A tryptophan in one of the target's loops lies near a phenylalanine and a methionine, forming a nonpolar patch beside a strand whose backbone is available for pairing. The target is a pyocin knob domain-containing protein from Escherichia coli, possibly a single domain of it, and the binder was a 65-residue minibinder.

Target sequence: LAASWDASNPQWEPWLRVGHQSESRYYDGDLNDVTSPGIYSVTGKATNGPILDGNGVTVLGILEVLRRFDGVNVWQRYTTAGTGATLKGRTFERVYTGSSWSEWREVYTSYSLPLNLGIGGAVAKLTSLDWQTHDFVPGSLITVRLDNMTNIPEGMDWGVIDGNLINIAVGPSDDSGTGRSMHVWRS

Starting binder sequence: EHYSFYIIDLKSPDEDPKEVVKEKMKDKDFKNVKVTRVDGSVYLYRVKKIPNGVEIVSEKELKAA

Backbone model:
Amino acid sequence: LAASWDASNPQWEPWLRVGHQSESRYYDGDLNDVTSPGIYSVTGKATNGPILDGNGVTVLGILEVLRRFDGVNVWQRYTTAGTGATLKGRTFERVYTGSSWSEWREVYTSYSLPLNLGIGGAVAKLTSLDWQTHDFVPGSLITVRLDNMTNIPEGMDWGVIDGNLINIAVGPSDDSGTGRSMHVWRS
Amino acid sequence: EHYSFYIIDLKSPDEDPKEVVKEKMKDKDFKNVKVTRVDGSVYLYRVKKIPNGVEIVSEKELKAA
Repeated sequence: LAASWDASNPQWEPWLRVGHQSESRYYDGDLNDVTSPGIYSVTGKATNGPILDGNGVTVLGILEVLRRFDGVNVWQRYTTAGTGATLKGRTFERVYTGSSWSEWREVYTSYSLPLNLGIGGAVAKLTSLDWQTHDFVPGSLITVRLDNMTNIPEGMDWGVIDGNLINIAVGPSDDSGTGRSMHVWRS
Repeated sequence: EHYSFYIIDLKSPDEDPKEVVKEKMKDKDFKNVKVTRVDGSVYLYRVKKIPNGVEIVSEKELKAA
């Protein structure tokens, strides 16, 4: 669509909806079979999505499908709308290359990245640190006075000097999401 | 004076803390492992490598005074 232009009196055509229905297409089958371009509401018993529920059914969401000009390569993007907090708003994508689909890969956002990878922990000097209760968040870089730490693990021999600062660096979460490294040293 | 730890936050009460420590430490070079169990209790494990895996040398709960 061409717009007419007059700098002193601009005339823009209204935005038109092209090729779109007022409601999403419903789909409850095998996502591996969806190669026609469009936006689909994934409901019911869909299979082969990026995240399955406890019954082996794809977590509800919206599927976006684009197809390359040659009709062979297909891109799918899936954004979850499940009922659990961890299942809402996660986005995944994959590509069909004419013979098979790639694995689903998650596209991390500023919302989902901290939740899934533990990046962006504290950078701070702390007034105290209790080794029993302190949460050593992935990505933290903190300092604390030696004499302000409690429940210190046995076998760490720091040599007591008034005013010593202890530095603690916590690495990123491991692949399981439950573990991480930590390094502790005196300034 | 530099000390290295591995930190594990257990996610399930069905996980055996000692077995998780042995498994995770197989391919790592850490002697100290801090484990937070699902109930919030915190344990310090000391480990060493052995020919067939990892041996737990000691286990001690960290408790508030």

Every structure and binding outcome described here was predicted by computation, and none was measured.

The binder's first strand paired with the target strand that includes R180, M182 and V184, while the binder's F5 rested against the target's W131, P153, M156, M182 and V184. Throughout, residues numbered above 100 are the target's and the rest are the binder's. Each trial mutated the best design so far, called the parent.

## Trial 1: positions 3, 44 and 63

The mutations were Y to L at position 3, L to K at position 44 and K to L at position 63. Y3 had packed against M156 and W158 and hydrogen-bonded to the D157 backbone, L44 had rested on P153, and K63 had grazed Q132 and N151.

This design was predicted to bind more weakly and was dropped. L3 kept its packing but lost the D157 bond, while K44 left P153 and only brushed E154. Either loss could have mattered.

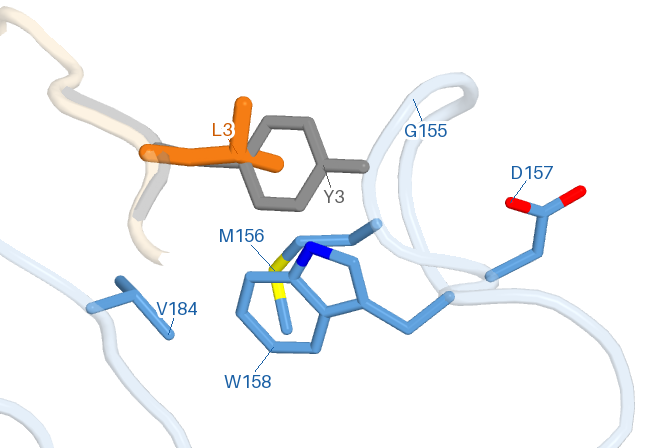
Y to L at position 3 near the target's M156, D157 and W158, with the old side chain gray, the new one orange and target residues blue. These views use one predicted model apiece and draw its polar contacts as dashes; some don't hold up in repeat predictions, and the text doesn't count them.

## Trial 2: positions 1, 60 and 62

Next came E to Q at position 1, K to R at position 60 and L to A at position 62. E1 had touched W158 and formed a salt bridge with R186, K60 had formed one with E154, and L62 had packed against W131 and Q132.

The combination was predicted to be harmful, so the parent stayed. Both salt bridges disappeared and the small alanine no longer reached W131, plausibly costing both charge pairing and nonpolar packing.

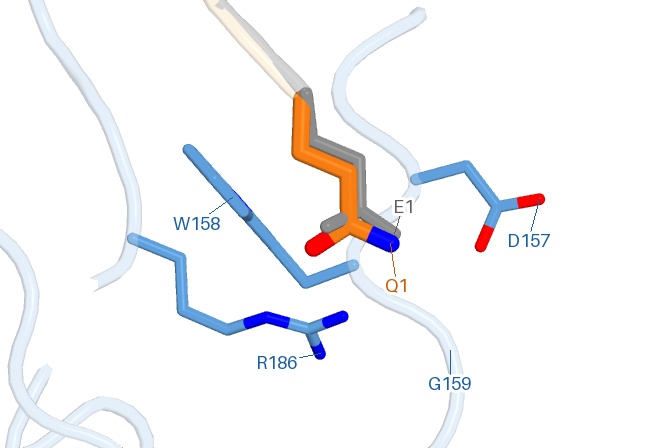
E to Q at position 1, beside the target's W158 and R186.

## Trial 3: positions 6, 30 and 62

This trial combined Y to S at position 6, F to W at position 30 and L to M at position 62. Y6 had lain along G179, R180 and S181 and hydrogen-bonded to D174. F30 had touched S181, and L62 had met W131 and Q132.

Weaker binding was predicted, and the mutations were discarded. W30 and M62 added contacts, but S6 scarcely reached the target and the binder's H2 lost hold of H183. Those losses may have outweighed the gains.

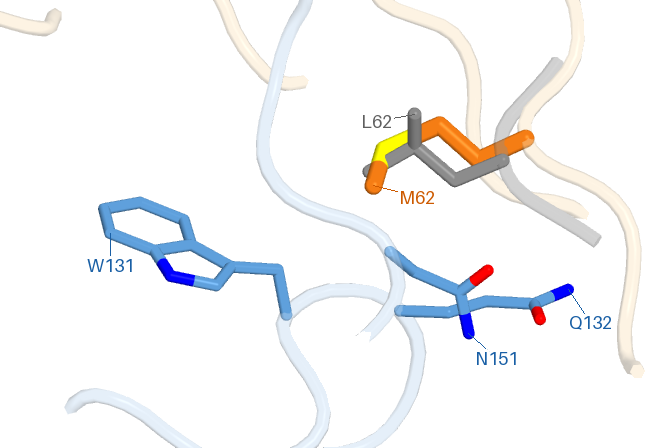
L to M at position 62, with the target's W131, Q132 and N151.

## Trial 4: position 44

The single mutation was L to V at position 44, in the binder's third strand, where leucine had rested on P153.

The design was predicted to bind more tightly and became the parent. V44 still touched P153, and backbone hydrogen bonds appeared from E1 to R186 and from G40 to Q132. Valine suits strands, and its smaller size may have let the binder settle better against the target.

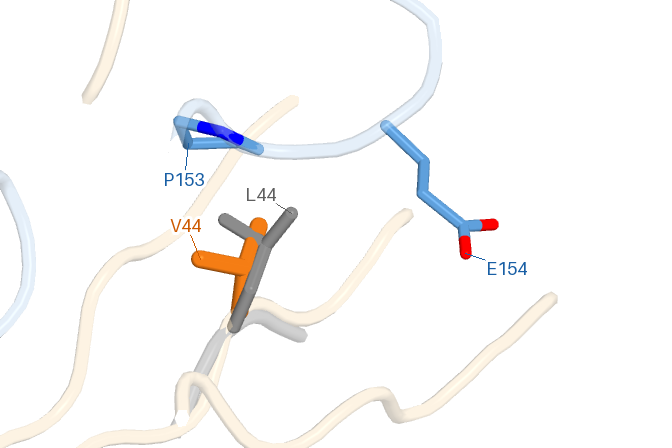
L to V at position 44, next to the target's P153 and E154.

## Trial 5: position 62

L to Q at position 62 replaced a fourth-strand leucine that had packed against W131, Q132 and P153.

The mutation was predicted to be very harmful and was rejected. Q62 hydrogen-bonded to the N151 backbone but left W131, as did the binder's F5 and K34. The leucine probably held together a cluster around the tryptophan, which a polar amide could not do.

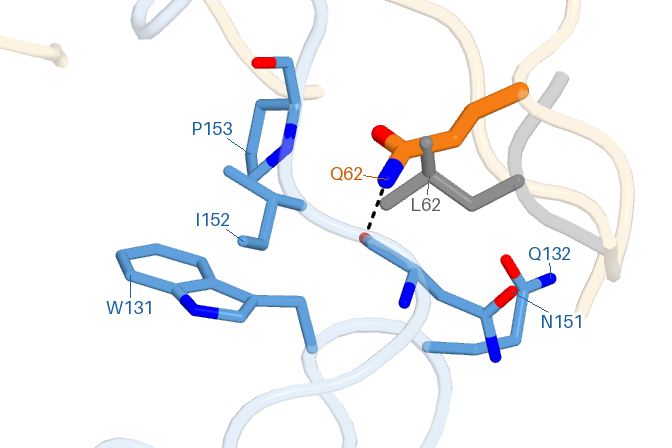
L to Q at position 62, among the target's W131, Q132, N151 and P153.

## Trial 6: positions 1 and 7

E to F at position 1 was paired with I to L at position 7. E1 had touched W158 and bonded to the R186 backbone, while I7 had packed against F136, R180 and M182.

Tighter binding was predicted, and both mutations were carried forward. F1 kept the backbone bond and spread across W158, I166, W185 and R186, whereas L7 repeated the contacts of isoleucine. The ring's broader packing is a plausible explanation, although neither mutation was tested alone.

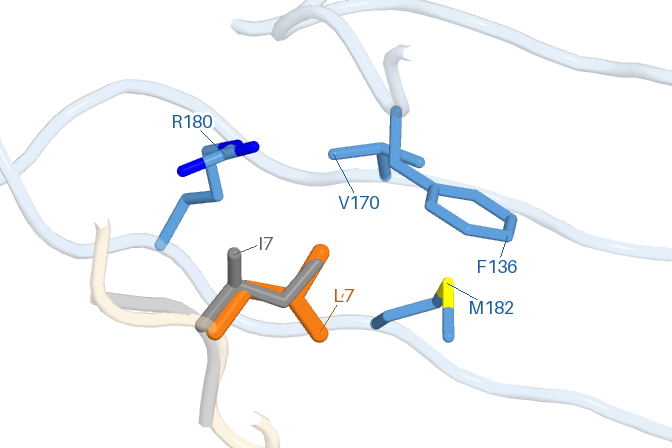
I to L at position 7, facing the target's F136, R180 and M182.

## Trial 7: position 46

R to M at position 46 changed a third-strand residue that had only skimmed G155 and M156.

It was predicted to be harmless but brought no clear gain, so the parent stayed. M46 made no lasting contact with the target, suggesting that this position contributed little.

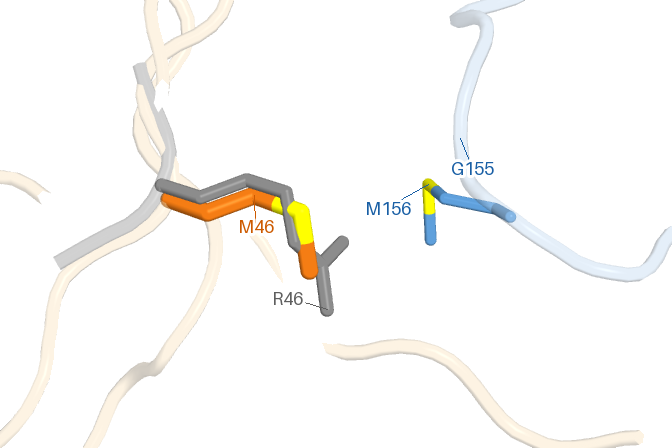
R to M at position 46, near the target's G155 and M156.

## Trial 8: positions 4, 9 and 42

The mutations were S to H at position 4, D to E at position 9 and V to P at position 42. S4 had hydrogen-bonded to H183, D9 had paired with the T178 backbone and formed a salt bridge with R180, and V42 had touched Q132.

The design was predicted to bind far more weakly and was dropped. No reliable placement on the target emerged, so its contacts could not be read. Proline lacks a backbone NH and may have disrupted the binder's sheet, but the other mutations could also have been responsible.

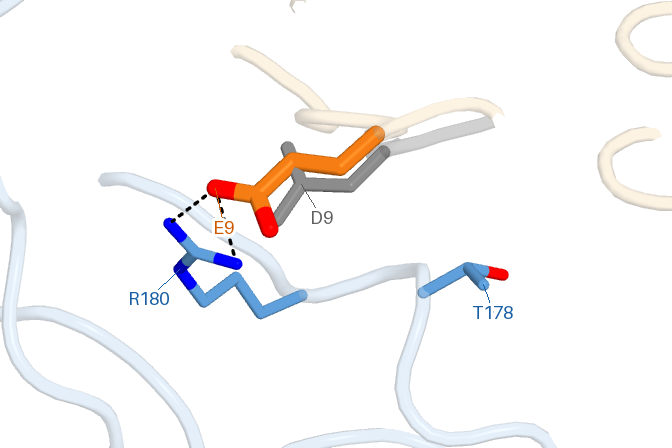
D to E at position 9, with the target's T178 and R180.

## Trial 9: positions 3, 60 and 61

This trial made Y to H at position 3, K to Q at position 60 and E to L at position 61. Y3 had packed along M156, D157 and W158, K60 had formed a salt bridge with E154, and E61 had made no stable target contact.

Together they were predicted to be helpful, giving a new parent. H3 preserved the tyrosine's contacts, including its hydrogen bond to D157. Q60 packed against E154 and bonded to its backbone, while L61 stayed clear of the target. Elsewhere, F1 reached V184, N32 reached M156 and L62 bonded to Q132, although a few other contacts lapsed. The fit may have improved overall, with no single mutation clearly responsible.

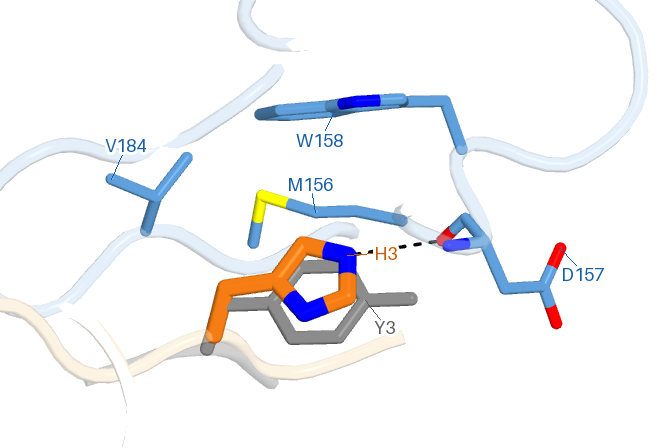
Y to H at position 3, alongside the target's M156, D157, W158 and V184.

## Trial 10: positions 7, 9 and 62

L to F at position 7 came with D to S at position 9 and L to Y at position 62. L7 had sat against F136, R180 and M182, D9 had held T178 and R180, and L62 had contacted W131 and Q132.

Much weaker binding was predicted, and the parent was retained. The binder could not be placed with confidence. Larger rings might have crowded the leucine sites, and serine cannot form a salt bridge, but both explanations are conjecture.

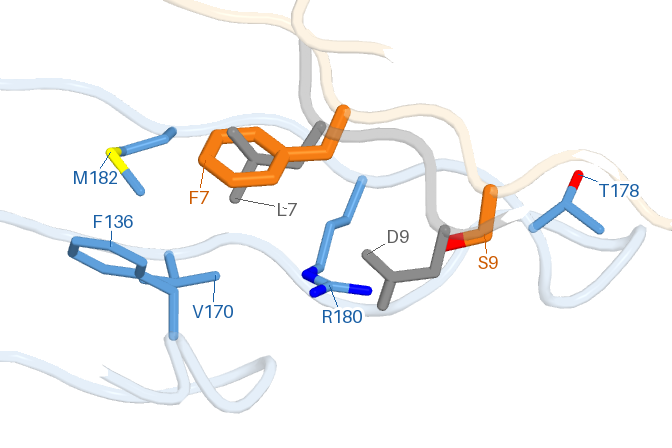
L to F at position 7 and D to S at position 9, with the target's F136, T178, R180 and M182.

## Trial 11: positions 7 and 63

The mutations were L to E at position 7 and K to Q at position 63. L7 had packed against F136, R180 and M182, and K63 against Q132.

The pair was predicted to be strongly harmful and was discarded. Q63 kept its contact. E7 gained a salt bridge with R180 but lost F136, as did the binder's K34. A charge in this nonpolar spot probably cost more than the bridge returned.

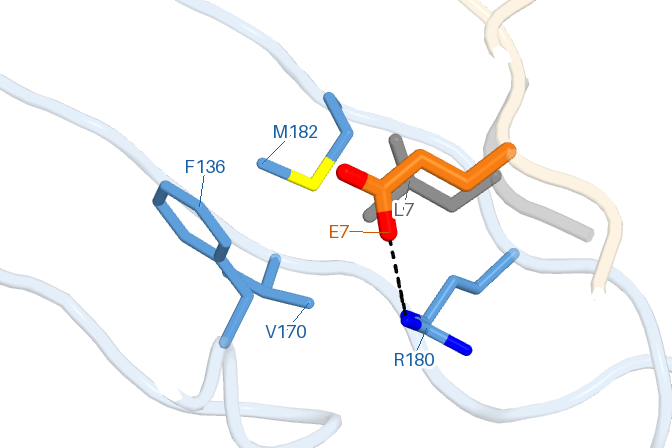
L to E at position 7, near the target's F136, R180 and M182.

## Trial 12: position 34

K to M at position 34 altered a second-strand lysine that had lain against W131 and F136.

Predicted binding was about the same, and the parent stayed. M34 touched the same rings, suggesting that lysine had served through its hydrocarbon chain more than its charge.

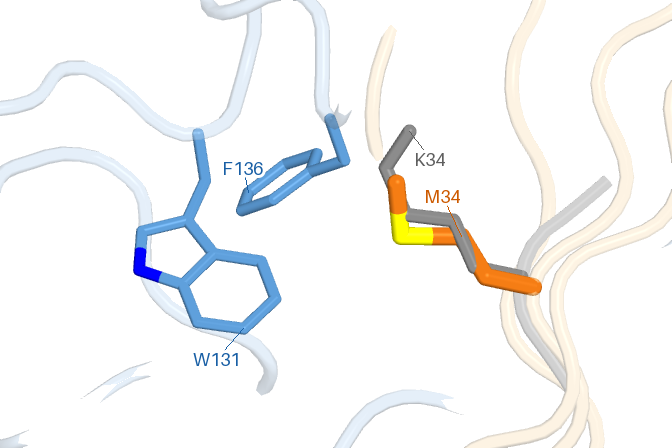
K to M at position 34, against the target's W131 and F136.

## Trial 13: positions 7 and 9

L to E at position 7 was combined with D to E at position 9. L7 had touched F136, R180 and M182, and D9 had bound the T178 backbone and the R180 side chain.

The design was predicted to bind much more weakly and was rejected. E9 kept the aspartate's contacts, while E7 again traded F136 for a bridge to R180. The repeat of trial 11's result with a different partner mutation pointed toward E7, without isolating it.

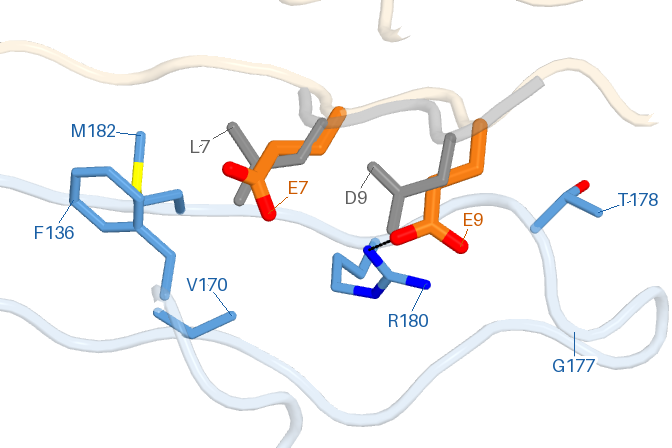
L to E at position 7 and D to E at position 9, around the target's F136, T178, R180 and M182.

## Trial 14: positions 6 and 9

Y to F at position 6 accompanied D to R at position 9. Y6 had hydrogen-bonded to D174 and covered G179 through S181, and D9 had formed a salt bridge with R180.

The predicted harm was large, and neither mutation was kept. F6 lost D174 and S181. R9 found a salt bridge with D135 but brought its positive charge close to R180. Repulsion, the missing hydrogen bond or both could have been responsible.

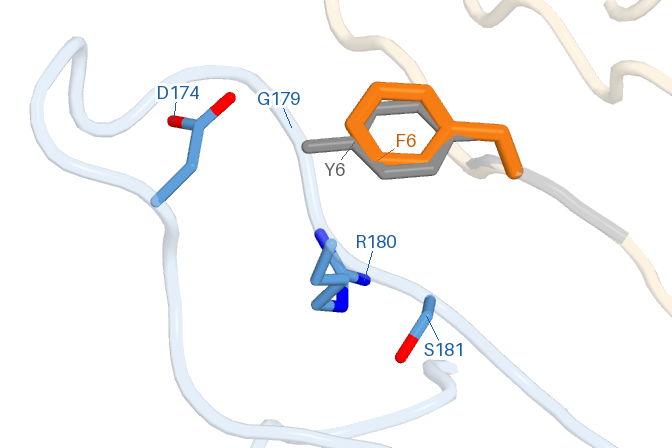
Y to F at position 6, with the target's D174, G179, R180 and S181.

## Trial 15: positions 1 and 32

The mutations were F to Y at position 1 and N to L at position 32. F1 had packed against W158, I166 and V184 through R186, and N32 against M156.

This variant was predicted to bind more weakly, leaving the parent in place. Y1 moved off I166, V184 and W185 toward D157 and G159, and L32 lost M156. The added hydroxyl may have suited the nonpolar surface poorly, though position 32 could also have contributed.

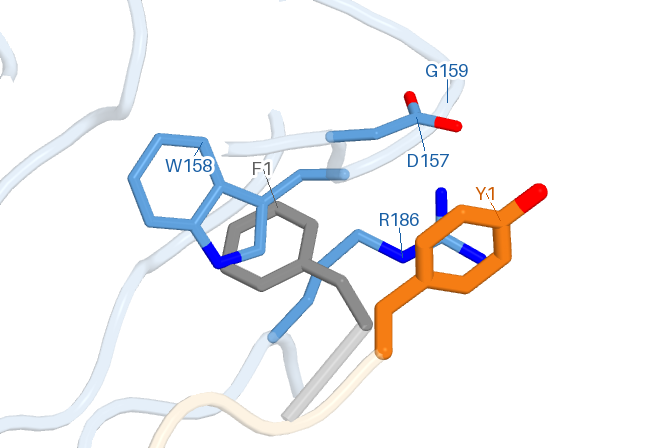
F to Y at position 1 near the target's D157, W158, G159 and R186, with the old binder laid onto the new pose.

## Trial 16: position 6

Y to F at position 6 was now made alone, removing the hydroxyl from a residue that had bonded to D174 and lain along G179 through S181.

The mutation was predicted to be harmless, though no better, and the tyrosine stayed. F6 kept the packing without the hydrogen bond, so the ring appeared to matter more than the hydroxyl. This also implicated R9 as the main cause in trial 14.

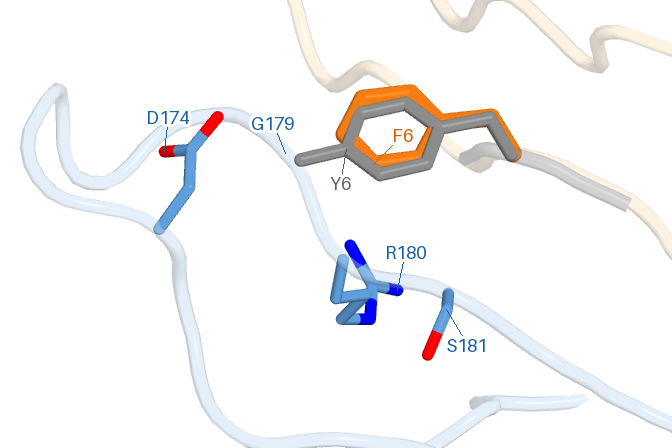
Y to F at position 6, over the target's G179, R180 and S181 and near D174.

## Trial 17: position 42

V to R at position 42 lengthened a third-strand side chain that had only grazed Q132.

It was predicted to be harmful and was not kept. R42 packed against Q132 and T133 and bonded to the Q132 backbone, but the binder's L62 and K63 lost their contacts with Q132. The arginine may have displaced interactions more useful than its own.

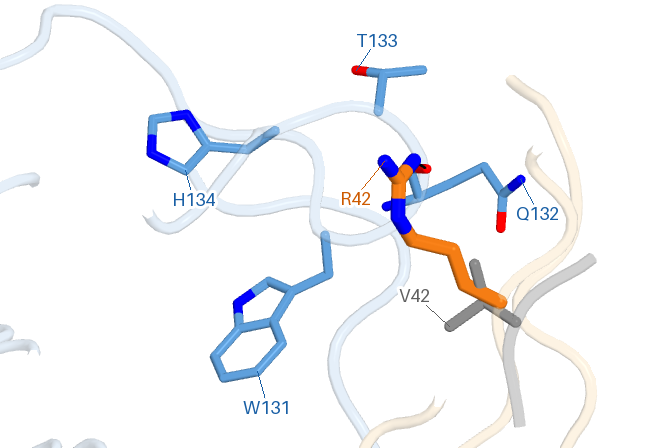
V to R at position 42, beside the target's Q132 and T133.

## Trial 18: positions 6, 42 and 62

This trial joined Y to V at position 6, V to T at position 42 and L to D at position 62. Y6 had contacted D174 and G179 through S181, V42 had brushed Q132, and L62 had packed against W131 and bonded to Q132.

Far weaker binding was predicted, and the parent stood. V6 hardly reached R180, T42 changed little, and D62 bonded to Q132 but left W131. Losing both the ring and the leucine's packing probably explained the decline, consistent with trials 3 and 5.

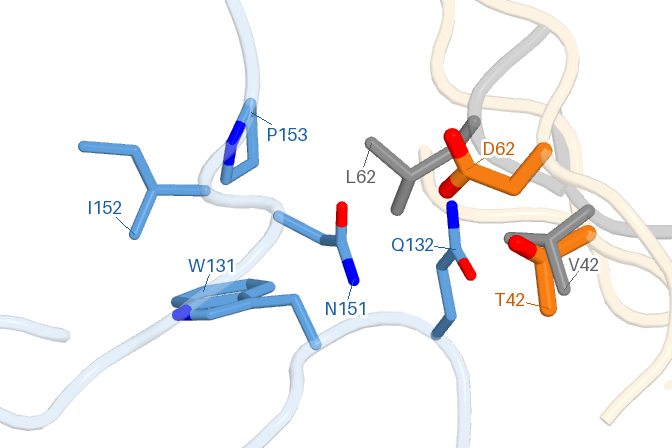
L to D at position 62 and V to T at position 42, near the target's W131, Q132 and P153.

## What the predictions favor

The best design came from trial 9 and carried F1, H3, L7, V44, Q60 and L61 as its changes. It had a confidently modelled interface and was predicted to bind far more tightly than the start.

Final binder sequence: FHHSFYLIDLKSPDEDPKEVVKEKMKDKDFKNVKVTRVDGSVYVYRVKKIPNGVEIVSEQLLKAA

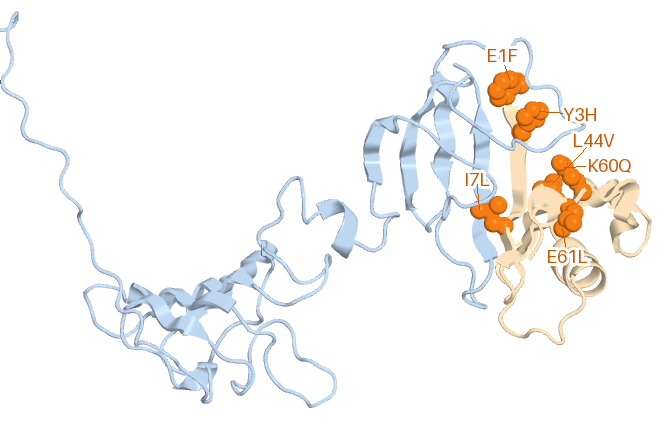
The whole final complex, with the target pale blue, the binder pale orange and the side chains that differ from the start as orange spheres.

The predictions favor a binder strand that pairs with the target's backbone from T178 to R186 and covers the nonpolar surface alongside it. The preferred design had phenylalanine at position 1 against W158 and I166, a ring able to bond to D157 at position 3, and an aliphatic side chain at position 7 against F136 and M182. F5 lay at the center, although it was never varied. Position 6 appeared to need an aromatic ring, with the hydroxyl optional, and position 9 an acidic side chain facing R180.

Beyond that strand, the predictions favor leucine at position 62 against W131, a compact valine at position 44 against P153, and a long chain, lysine or methionine, at position 34. They argue against polar residues at position 62 and arginine at position 42. On the evidence of combined mutations, they also disfavor glutamate at position 7, a positive charge at position 9 and small side chains at position 6. New hydrogen bonds and salt bridges did not rescue predicted binding when packing against W131 or F136 was lost.